A binder for this site on the phage head closure protein of Sphingomonas faces a mixed surface. Aliphatic side chains lie among charged and polar ones across strands and loops, and covering the former risks stripping water from the latter. Every structure and binding effect described here comes from computation, not experiment.

The target sequence is: MKRGKGLSSRLNNEIEIVRKVETDTGTGGSTESWQVLAKVPAEVICLSGREVLTEKVLQGIRVYRITIRHRTDVSEECQVRYGDEDLNIRAALDPKGQREETVILADTDGALPTR

The starting nanobody sequence is: QVQLQESGGGLVQAGGSLRLSCAASGNTSNIYYTGWYRQAPGKERELVASIGRYGTTNYADSVKGRFTISRDNAKNTVYLQMNSLKPEDTAVYYCAAREFKIDLEKLQYVEIGLYWGQGTQVTVSS

Predicted structure:
Amino acid sequence: MKRGKGLSSRLNNEIEIVRKVETDTGTGGSTESWQVLAKVPAEVICLSGREVLTEKVLQGIRVYRITIRHRTDVSEECQVRYGDEDLNIRAALDPKGQREETVILADTDGALPTR
Amino acid sequence: QVQLQESGGGLVQAGGSLRLSCAASGNTSNIYYTGWYRQAPGKERELVASIGRYGTTNYADSVKGRFTISRDNAKNTVYLQMNSLKPEDTAVYYCAAREFKIDLEKLQYVEIGLYWGQGTQVTVSS
């Protein structure tokens, strides 16, 4: 059967979800790197107009709503890679509570380079 | 409730510098953007510079390279360093702060407050 309206038909892009990790050197000090949690299919929608603060637009900040299959290990401590962009996560939640999808609000504001 | 107090305005000769301060008090935990606007006599109020919660800045074209906006989070104070001042910079400068929250059902930003200072005069003589 065709599922043209279902979640899988909407996941036409790909993102990477990353988080910062620190590695202890064993003699004091640490190093920081970015660990890839997942590389997943996503729906990526650039928000505009009523969905975006006017000041974010004036500052050249891009804001995205990103939908992926449900997972519980995505938080505001993570970043998203989408193409050449690094994005900070502002919210990640399951809006219907059905454990089918996770919806992420993310933007370029203050995002650290992860590569 | 947020109150903003500007300071640092005054009279300066062309080519000179001033540093404006905008001290915020009250519950500032949801302030997302702080900016400087200016209004010259007979003109509309215009954005000069703004700084977001996460450090992203924006400048009007007329002030790029001359003005720098910055923030001291420990003091809840935003600064505008104005260098190479011109007579055309003469105006009342206003600080504004914008409060936002994320609406979790709509997954979008919602403005919940906008606060203005009373203004500080900057006069640049030629």

Residues are numbered sequentially along each chain, not by an antibody scheme. Each mutant is built on and compared with the incumbent, the best design so far. The starting design has no reliable pose, so its residues cannot be assigned contacts.

The first mutant has lysine in place of Tyr54, in the nanobody's CDR2. Predicted affinity is lower. Exchanging an aromatic ring for a flexible cation yields no dependable pose from which to read a cause.

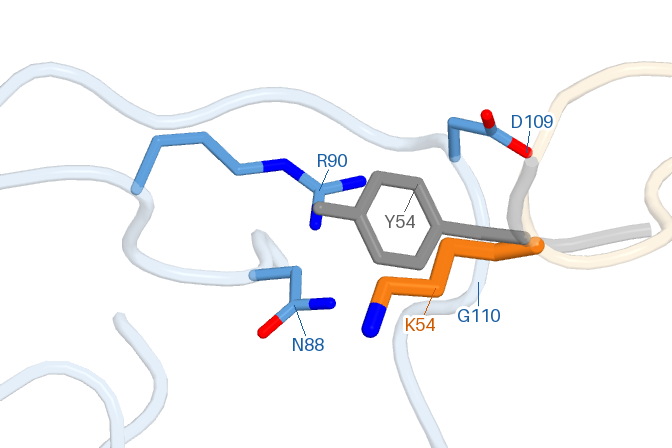
Lysine in place of Tyr54 near target Arg90 and Asp109, with the old side chain gray, the new one orange and target residues blue. In every panel, a dashed line is a polar contact in that particular model; the text goes by what most predictions agree on, which may be fewer bonds.

Lysine in place of Tyr33 in CDR1 comes with valine in place of Ser50 in CDR2. The pair is inferior by the score. The placement remains uncertain, and neither swap can be blamed alone.

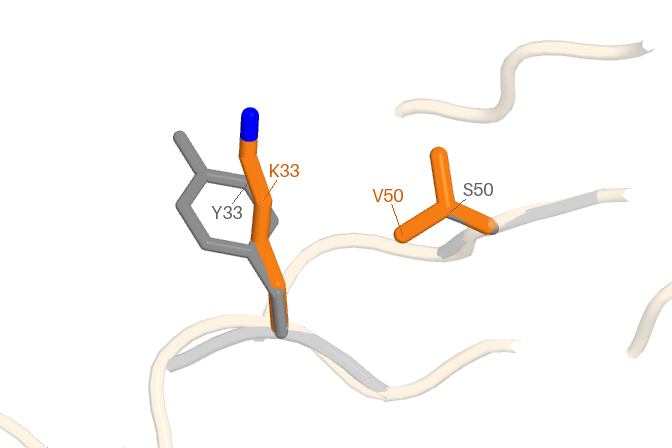
The Tyr33 and Ser50 swaps, old binder laid onto the new pose, with no target residue close enough to draw.

Serine in place of Gly55 adds a small polar side chain to CDR2. The modelled interaction is essentially unchanged and still ill-defined, so the starting design stays.

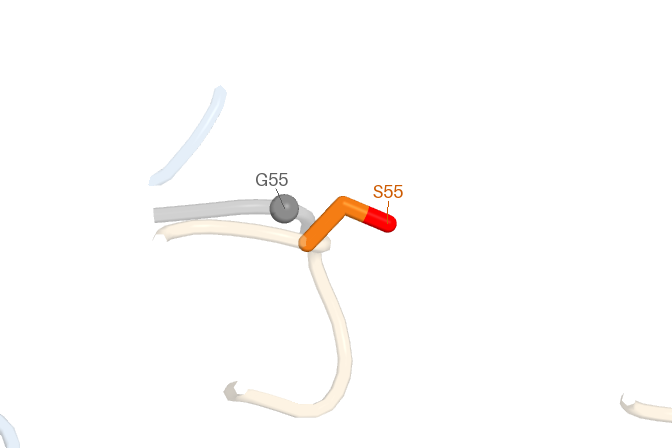
Serine in place of Gly55, with no target residue close enough to draw.

In CDR3, tyrosine in place of Gln108 trades an amide for a phenol. Predicted affinity stays about level. The ring does not settle the pose and is not kept.

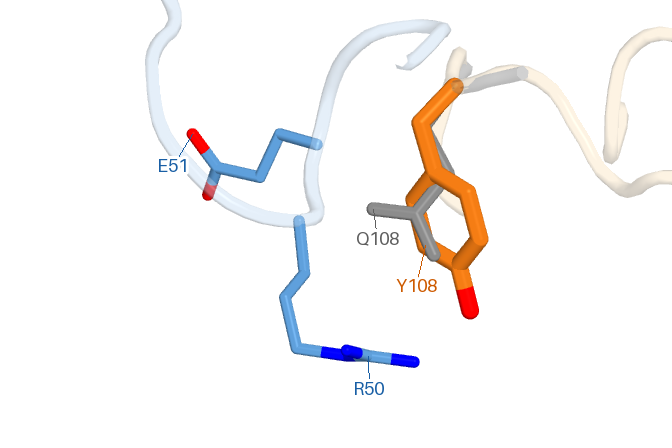
Tyrosine in place of Gln108 near target Arg50 and Glu51.

Arginine in place of Tyr54 brings a flat, charged guanidinium group to CDR2. It is predicted to diminish binding. Like lysine it gives no credible pose, and together they suggest that positive charge is a poor substitute for this ring.

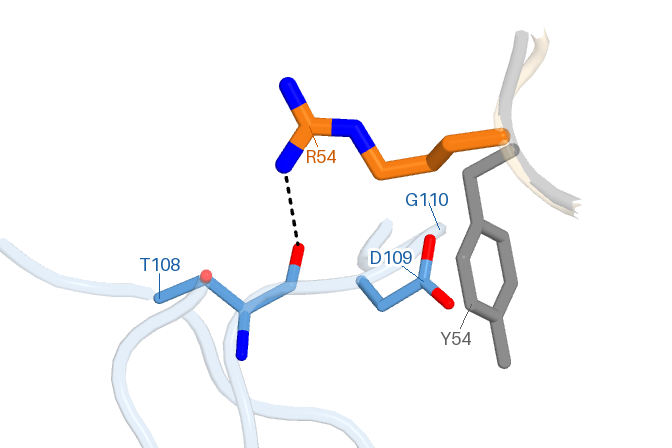
Arginine in place of Tyr54 near target Thr108, Asp109 and Gly110, old binder laid onto the new pose.

One mutant alters adjacent CDR2 residues, with phenylalanine in place of Tyr54, arginine in place of Gly55 and aspartate in place of Thr56. The modelled interaction gets weaker. No trustworthy contacts emerge to separate the effects of the new charges and the lost hydroxyl.

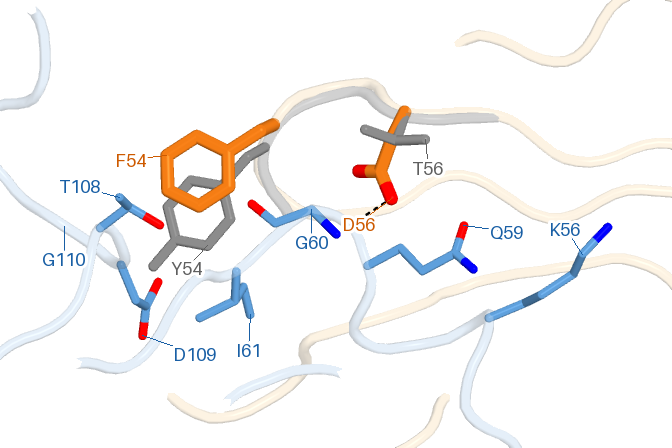
The Thr56 and Tyr54 swaps near target Gln59, Ile61 and Asp109, old binder laid onto the new pose.

Isoleucine in place of Tyr32 and leucine in place of Thr56 make CDR1 and CDR2 more aliphatic. Predicted affinity is lower. Both swaps remove a hydroxyl, but the unresolved pose cannot show whether that matters.

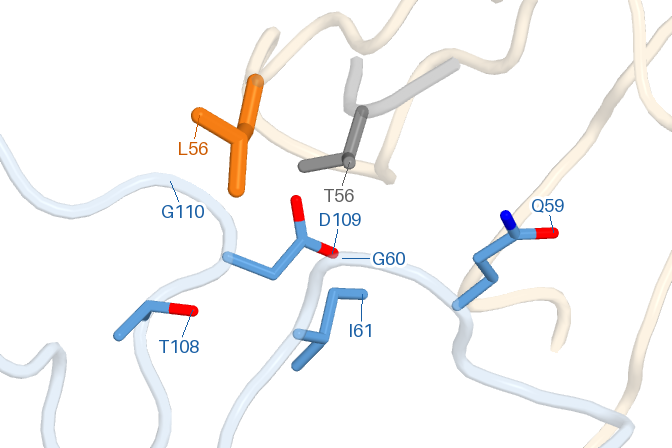
Leucine in place of Thr56 near target Gln59, Ile61 and Asp109.

A mutant spanning all three CDRs has phenylalanine in place of Tyr33, tryptophan in place of Tyr54 and phenylalanine in place of Ile102. It is inferior by the score, and the added aromatic bulk produces no firm placement.

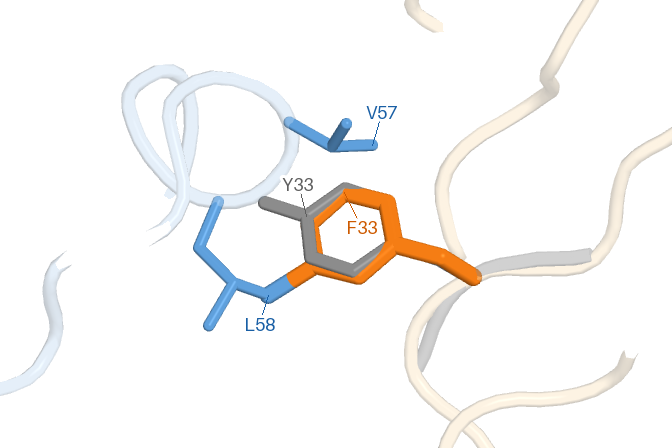
Phenylalanine in place of Tyr33 near target Val57 and Leu58, old binder laid onto the new pose.

Valine in place of Tyr33, isoleucine in place of Thr57 and arginine in place of the nanobody's Tyr109 are tested together. The modelled interaction gets weaker. Two rings are lost at once, and there are no dependable contacts to apportion the cost.

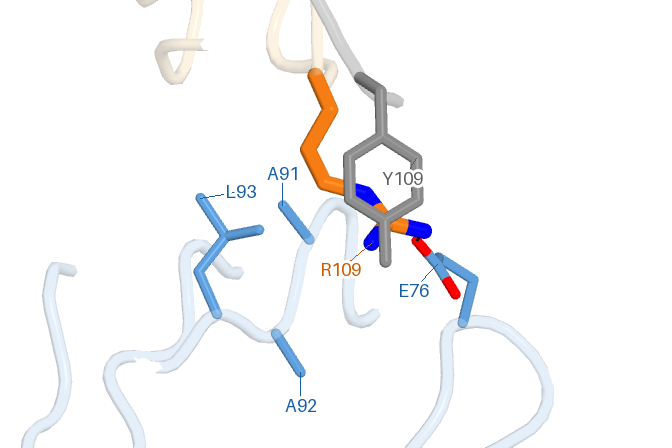
Arginine in place of Tyr109 near target Glu76, Ala91 and Leu93, old binder laid onto the new pose.

Leucine in place of Tyr54 accompanies two conservative CDR3 swaps, valine in place of Ile102 and arginine in place of Lys106. The set is predicted to diminish binding, and the pose is again too uncertain to say why.

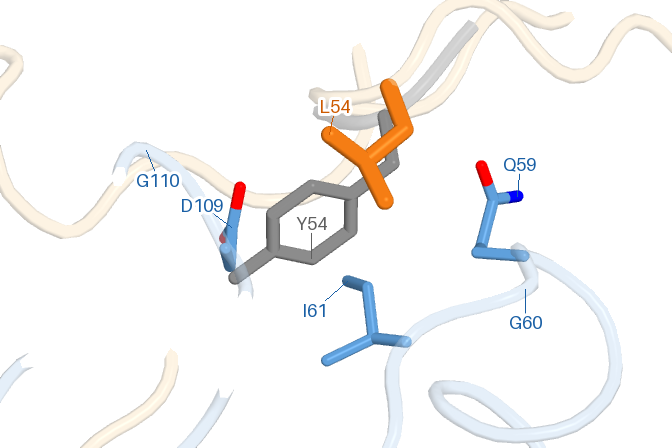
Leucine in place of Tyr54 near target Gln59, Ile61 and Asp109, old binder laid onto the new pose.

Tyrosine in place of Ile102 is tested alone. Predicted affinity is lower. A branched aliphatic chain may suit this CDR3 position better than a ring, though no reliable pose supports the inference.

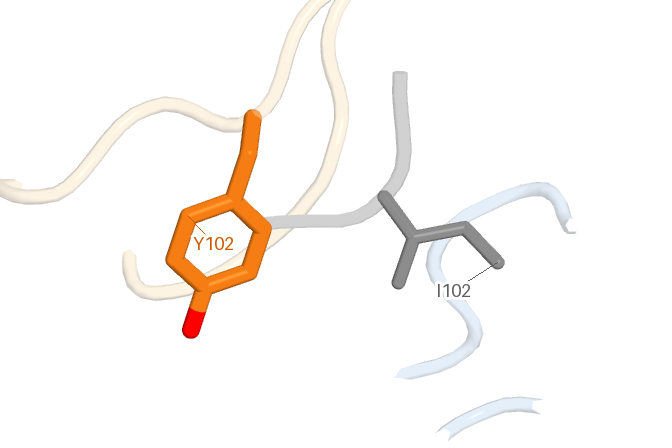
Tyrosine in place of Ile102, old binder laid onto the new pose, with no target residue close enough to draw.

Another mutant combines leucine in place of Tyr54, valine in place of Asn58 and lysine in place of Leu107. It is inferior by the score. Its position on the target is doubtful, which leaves the cause open.

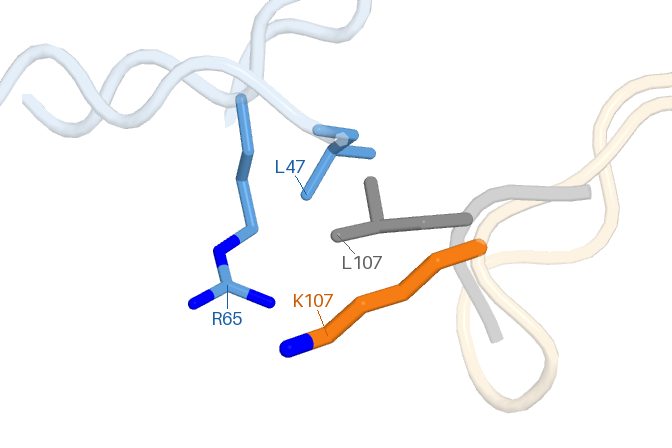
Lysine in place of Leu107 near target Leu47 and Arg65, old binder laid onto the new pose.

Leucine in place of Tyr54 is also paired with tyrosine in place of Arg98, at the base of CDR3. The modelled interaction gets weaker, with no settled pose. All the Leu54 mutants fall below the starting design, but none isolates that swap.

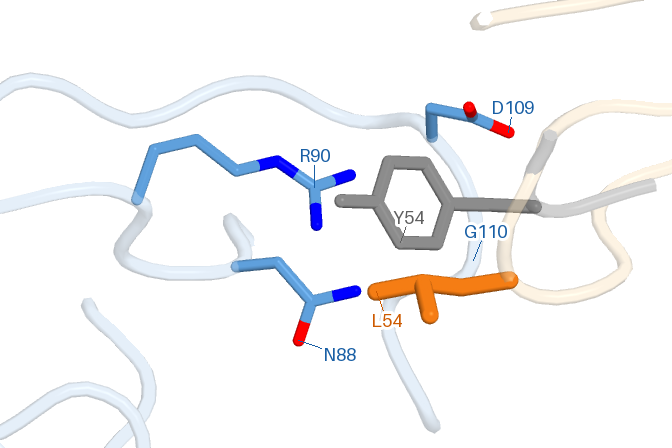
Leucine in place of Tyr54 near target Asn88, Arg90 and Asp109.

Alanine in place of Gly52 adds a methyl group to CDR2, at a residue with no assignable contacts. Predicted affinity is far higher, and the mutant becomes the incumbent. A defined pose now appears, in which Ala52 only grazes target Ile61 and Asp109. So little contact hardly explains the gain. More plausibly, alanine restricts the backbone freedom that glycine allows and favors a loop shape that fits the target.

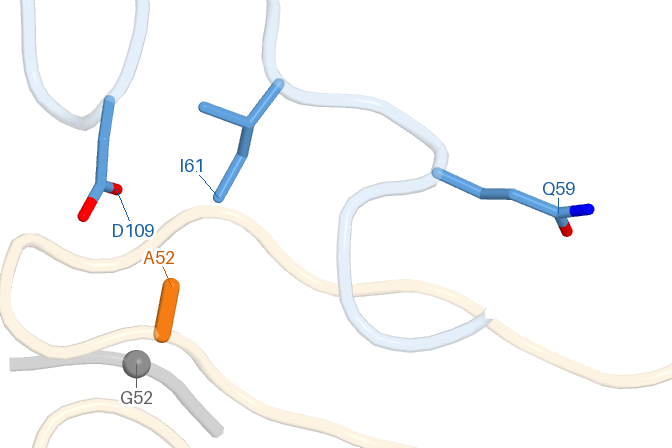
Alanine in place of Gly52 near target Gln59, Ile61 and Asp109.

On this background comes glutamate in place of Tyr54, a residue that lies against target Arg90 and Asp109 and hydrogen-bonds to the latter through its backbone. The modelled interaction gets much weaker, and the swap is discarded. The pose is no longer reliable. Losing the ring probably removes useful packing, and the carboxylate may repel Asp109 despite the nearby arginine. Neither sign of charge has helped at this position.

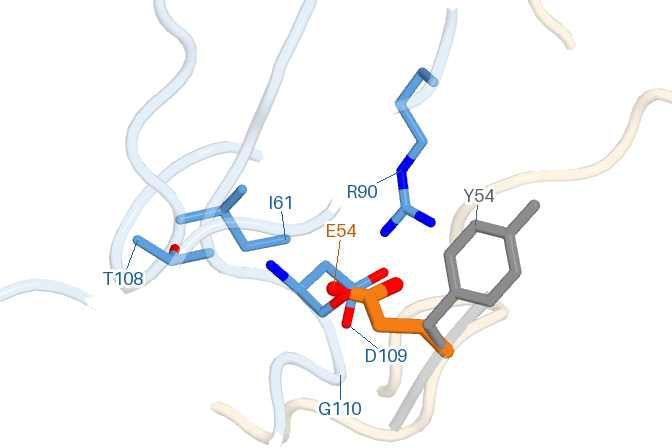
Glutamate in place of Tyr54 near target Ile61, Arg90 and Asp109, the variant laid onto the earlier design's pose.

Phenylalanine in place of Tyr33 is combined with glutamate in place of Gln108. In the incumbent, Tyr33 rests on target Val57, Leu58 and Ile61, while Gln108 merely brushes target Leu47, Glu51 and Leu105. The pair is predicted to boost binding and is carried forward. Phe33 sits against target Leu58, Gln59 and Ile61, and Glu108 forms a salt bridge with target Lys56. A less polar ring may suit the aliphatic patch, or the ion pair may supply the gain. Phe33 also appeared in an inferior mutant, with different partners and without Ala52, so it cannot be credited alone.

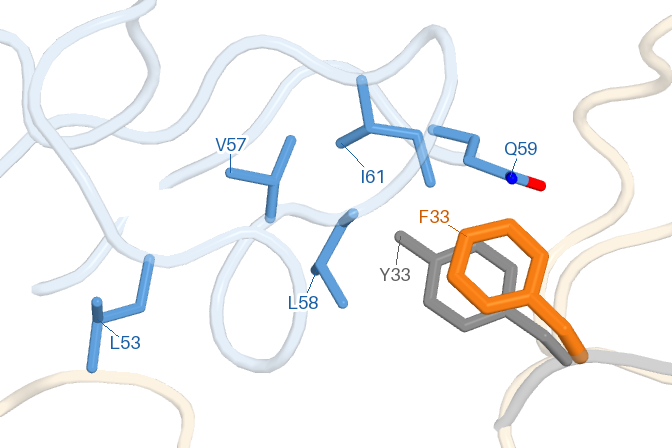
Phenylalanine in place of Tyr33 near target Val57, Leu58, Gln59 and Ile61.

Phenylalanine in place of Tyr54, now on its own, removes the hydroxyl from the ring that contacts target Arg90 and Asp109. Predicted affinity is about the same, and the incumbent keeps its tyrosine. Phe54 reproduces both the packing and the backbone hydrogen bond to Asp109, suggesting that the ring matters and the hydroxyl adds little.

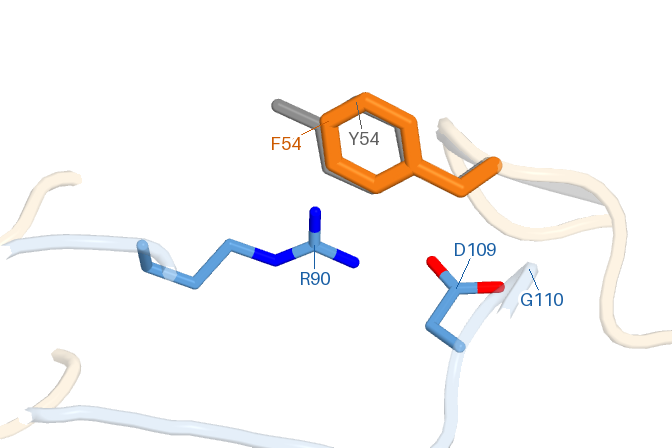
Phenylalanine in place of Tyr54 near target Arg90, Asp109 and Gly110.

Leucine in place of Tyr32, arginine in place of Lys106 and proline in place of Leu107 enter together. Tyr32 contacts target Leu58 and Ile61 and both packs against and hydrogen-bonds to Asp109. Lys106 makes a backbone hydrogen bond to target Arg65, and Leu107 covers target Leu93, Val103, Ile104 and Leu105. The mutant is superior by the score and replaces the incumbent.

Leu32 has no persistent target contact, and Arg106 lies against target Arg65 despite their like charges. Pro107 now makes the backbone hydrogen bond to Arg65 and packs against it and target Pro95 and Val103. Elsewhere, the nanobody's Arg53 gains a backbone hydrogen bond to target Asp109, and its Arg98 gains a hydrogen bond to target Gln59. Its Asn58 trades a bond to the Gln59 backbone for packing on target Gly60, and its Tyr109 loses a bond to target Arg90. Proline may stiffen CDR3 while the smaller residue at 32 lets CDR2 settle, but the swaps are not tested separately.

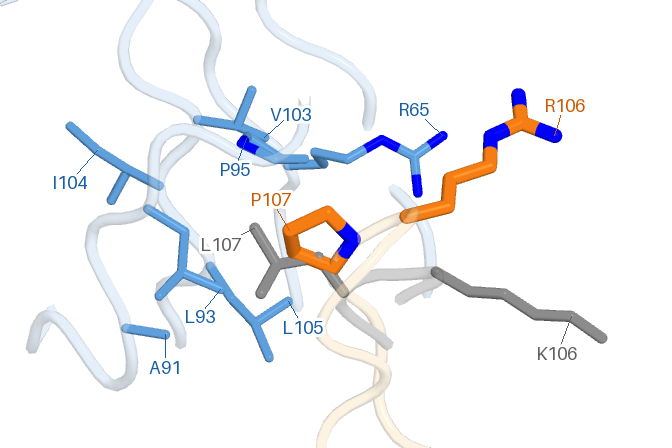
Proline in place of Leu107 and arginine in place of Lys106 near target Arg65, Leu93, Pro95 and Val103.

This mutant is the best design overall, with a confidently modelled interface and far higher predicted affinity than the start. It carries Leu32, Phe33, Ala52, Arg106, Pro107 and Glu108.

Its sequence is: QVQLQESGGGLVQAGGSLRLSCAASGNTSNILFTGWYRQAPGKERELVASIARYGTTNYADSVKGRFTISRDNAKNTVYLQMNSLKPEDTAVYYCAAREFKIDLERPEYVEIGLYWGQGTQVTVSS

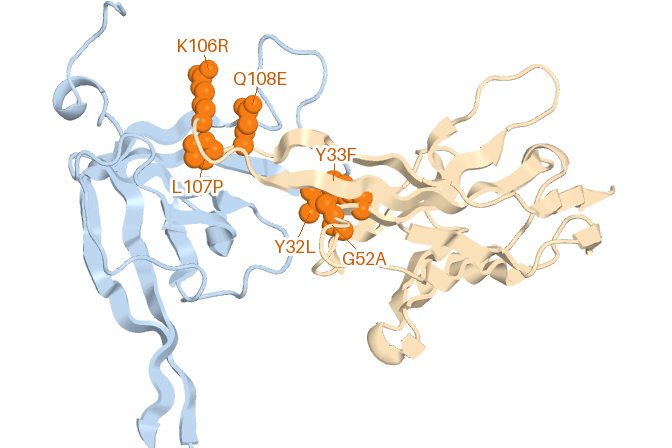
The final complex, target pale blue and binder pale orange, with side chains that differ from the start as orange spheres.

The predictions favor a CDR2 that gathers hydrogen bonds around target Asp109, through backbone bonds from nanobody residues 53 to 56 and a further bond from Thr56. Alanine rather than glycine at 52 gives the clearest single gain, and an aromatic ring at 54 covers target Arg90. Around target Leu58 to Ile61, the model places the nanobody's Phe33 against the aliphatic side chains, while its polar Ser50 and Arg98 hydrogen-bond to Gln59.

Along the target's strands, the favored CDR3 offers mostly hydrophobic side chains: Ile102 against target Arg90, Ala91 and Leu105, Leu104 against Leu93, and Pro107 against Pro95 and Val103. The nanobody's Tyr109 covers target Val63 and Leu105 and hydrogen-bonds to Asp107, while its acidic Glu108 pairs with target Arg65 in the final model. These preferences rest on the modelled contacts and on combined swaps. The predictions argue most strongly against charge at nanobody position 54, especially glutamate, and more tentatively against tyrosine at 102.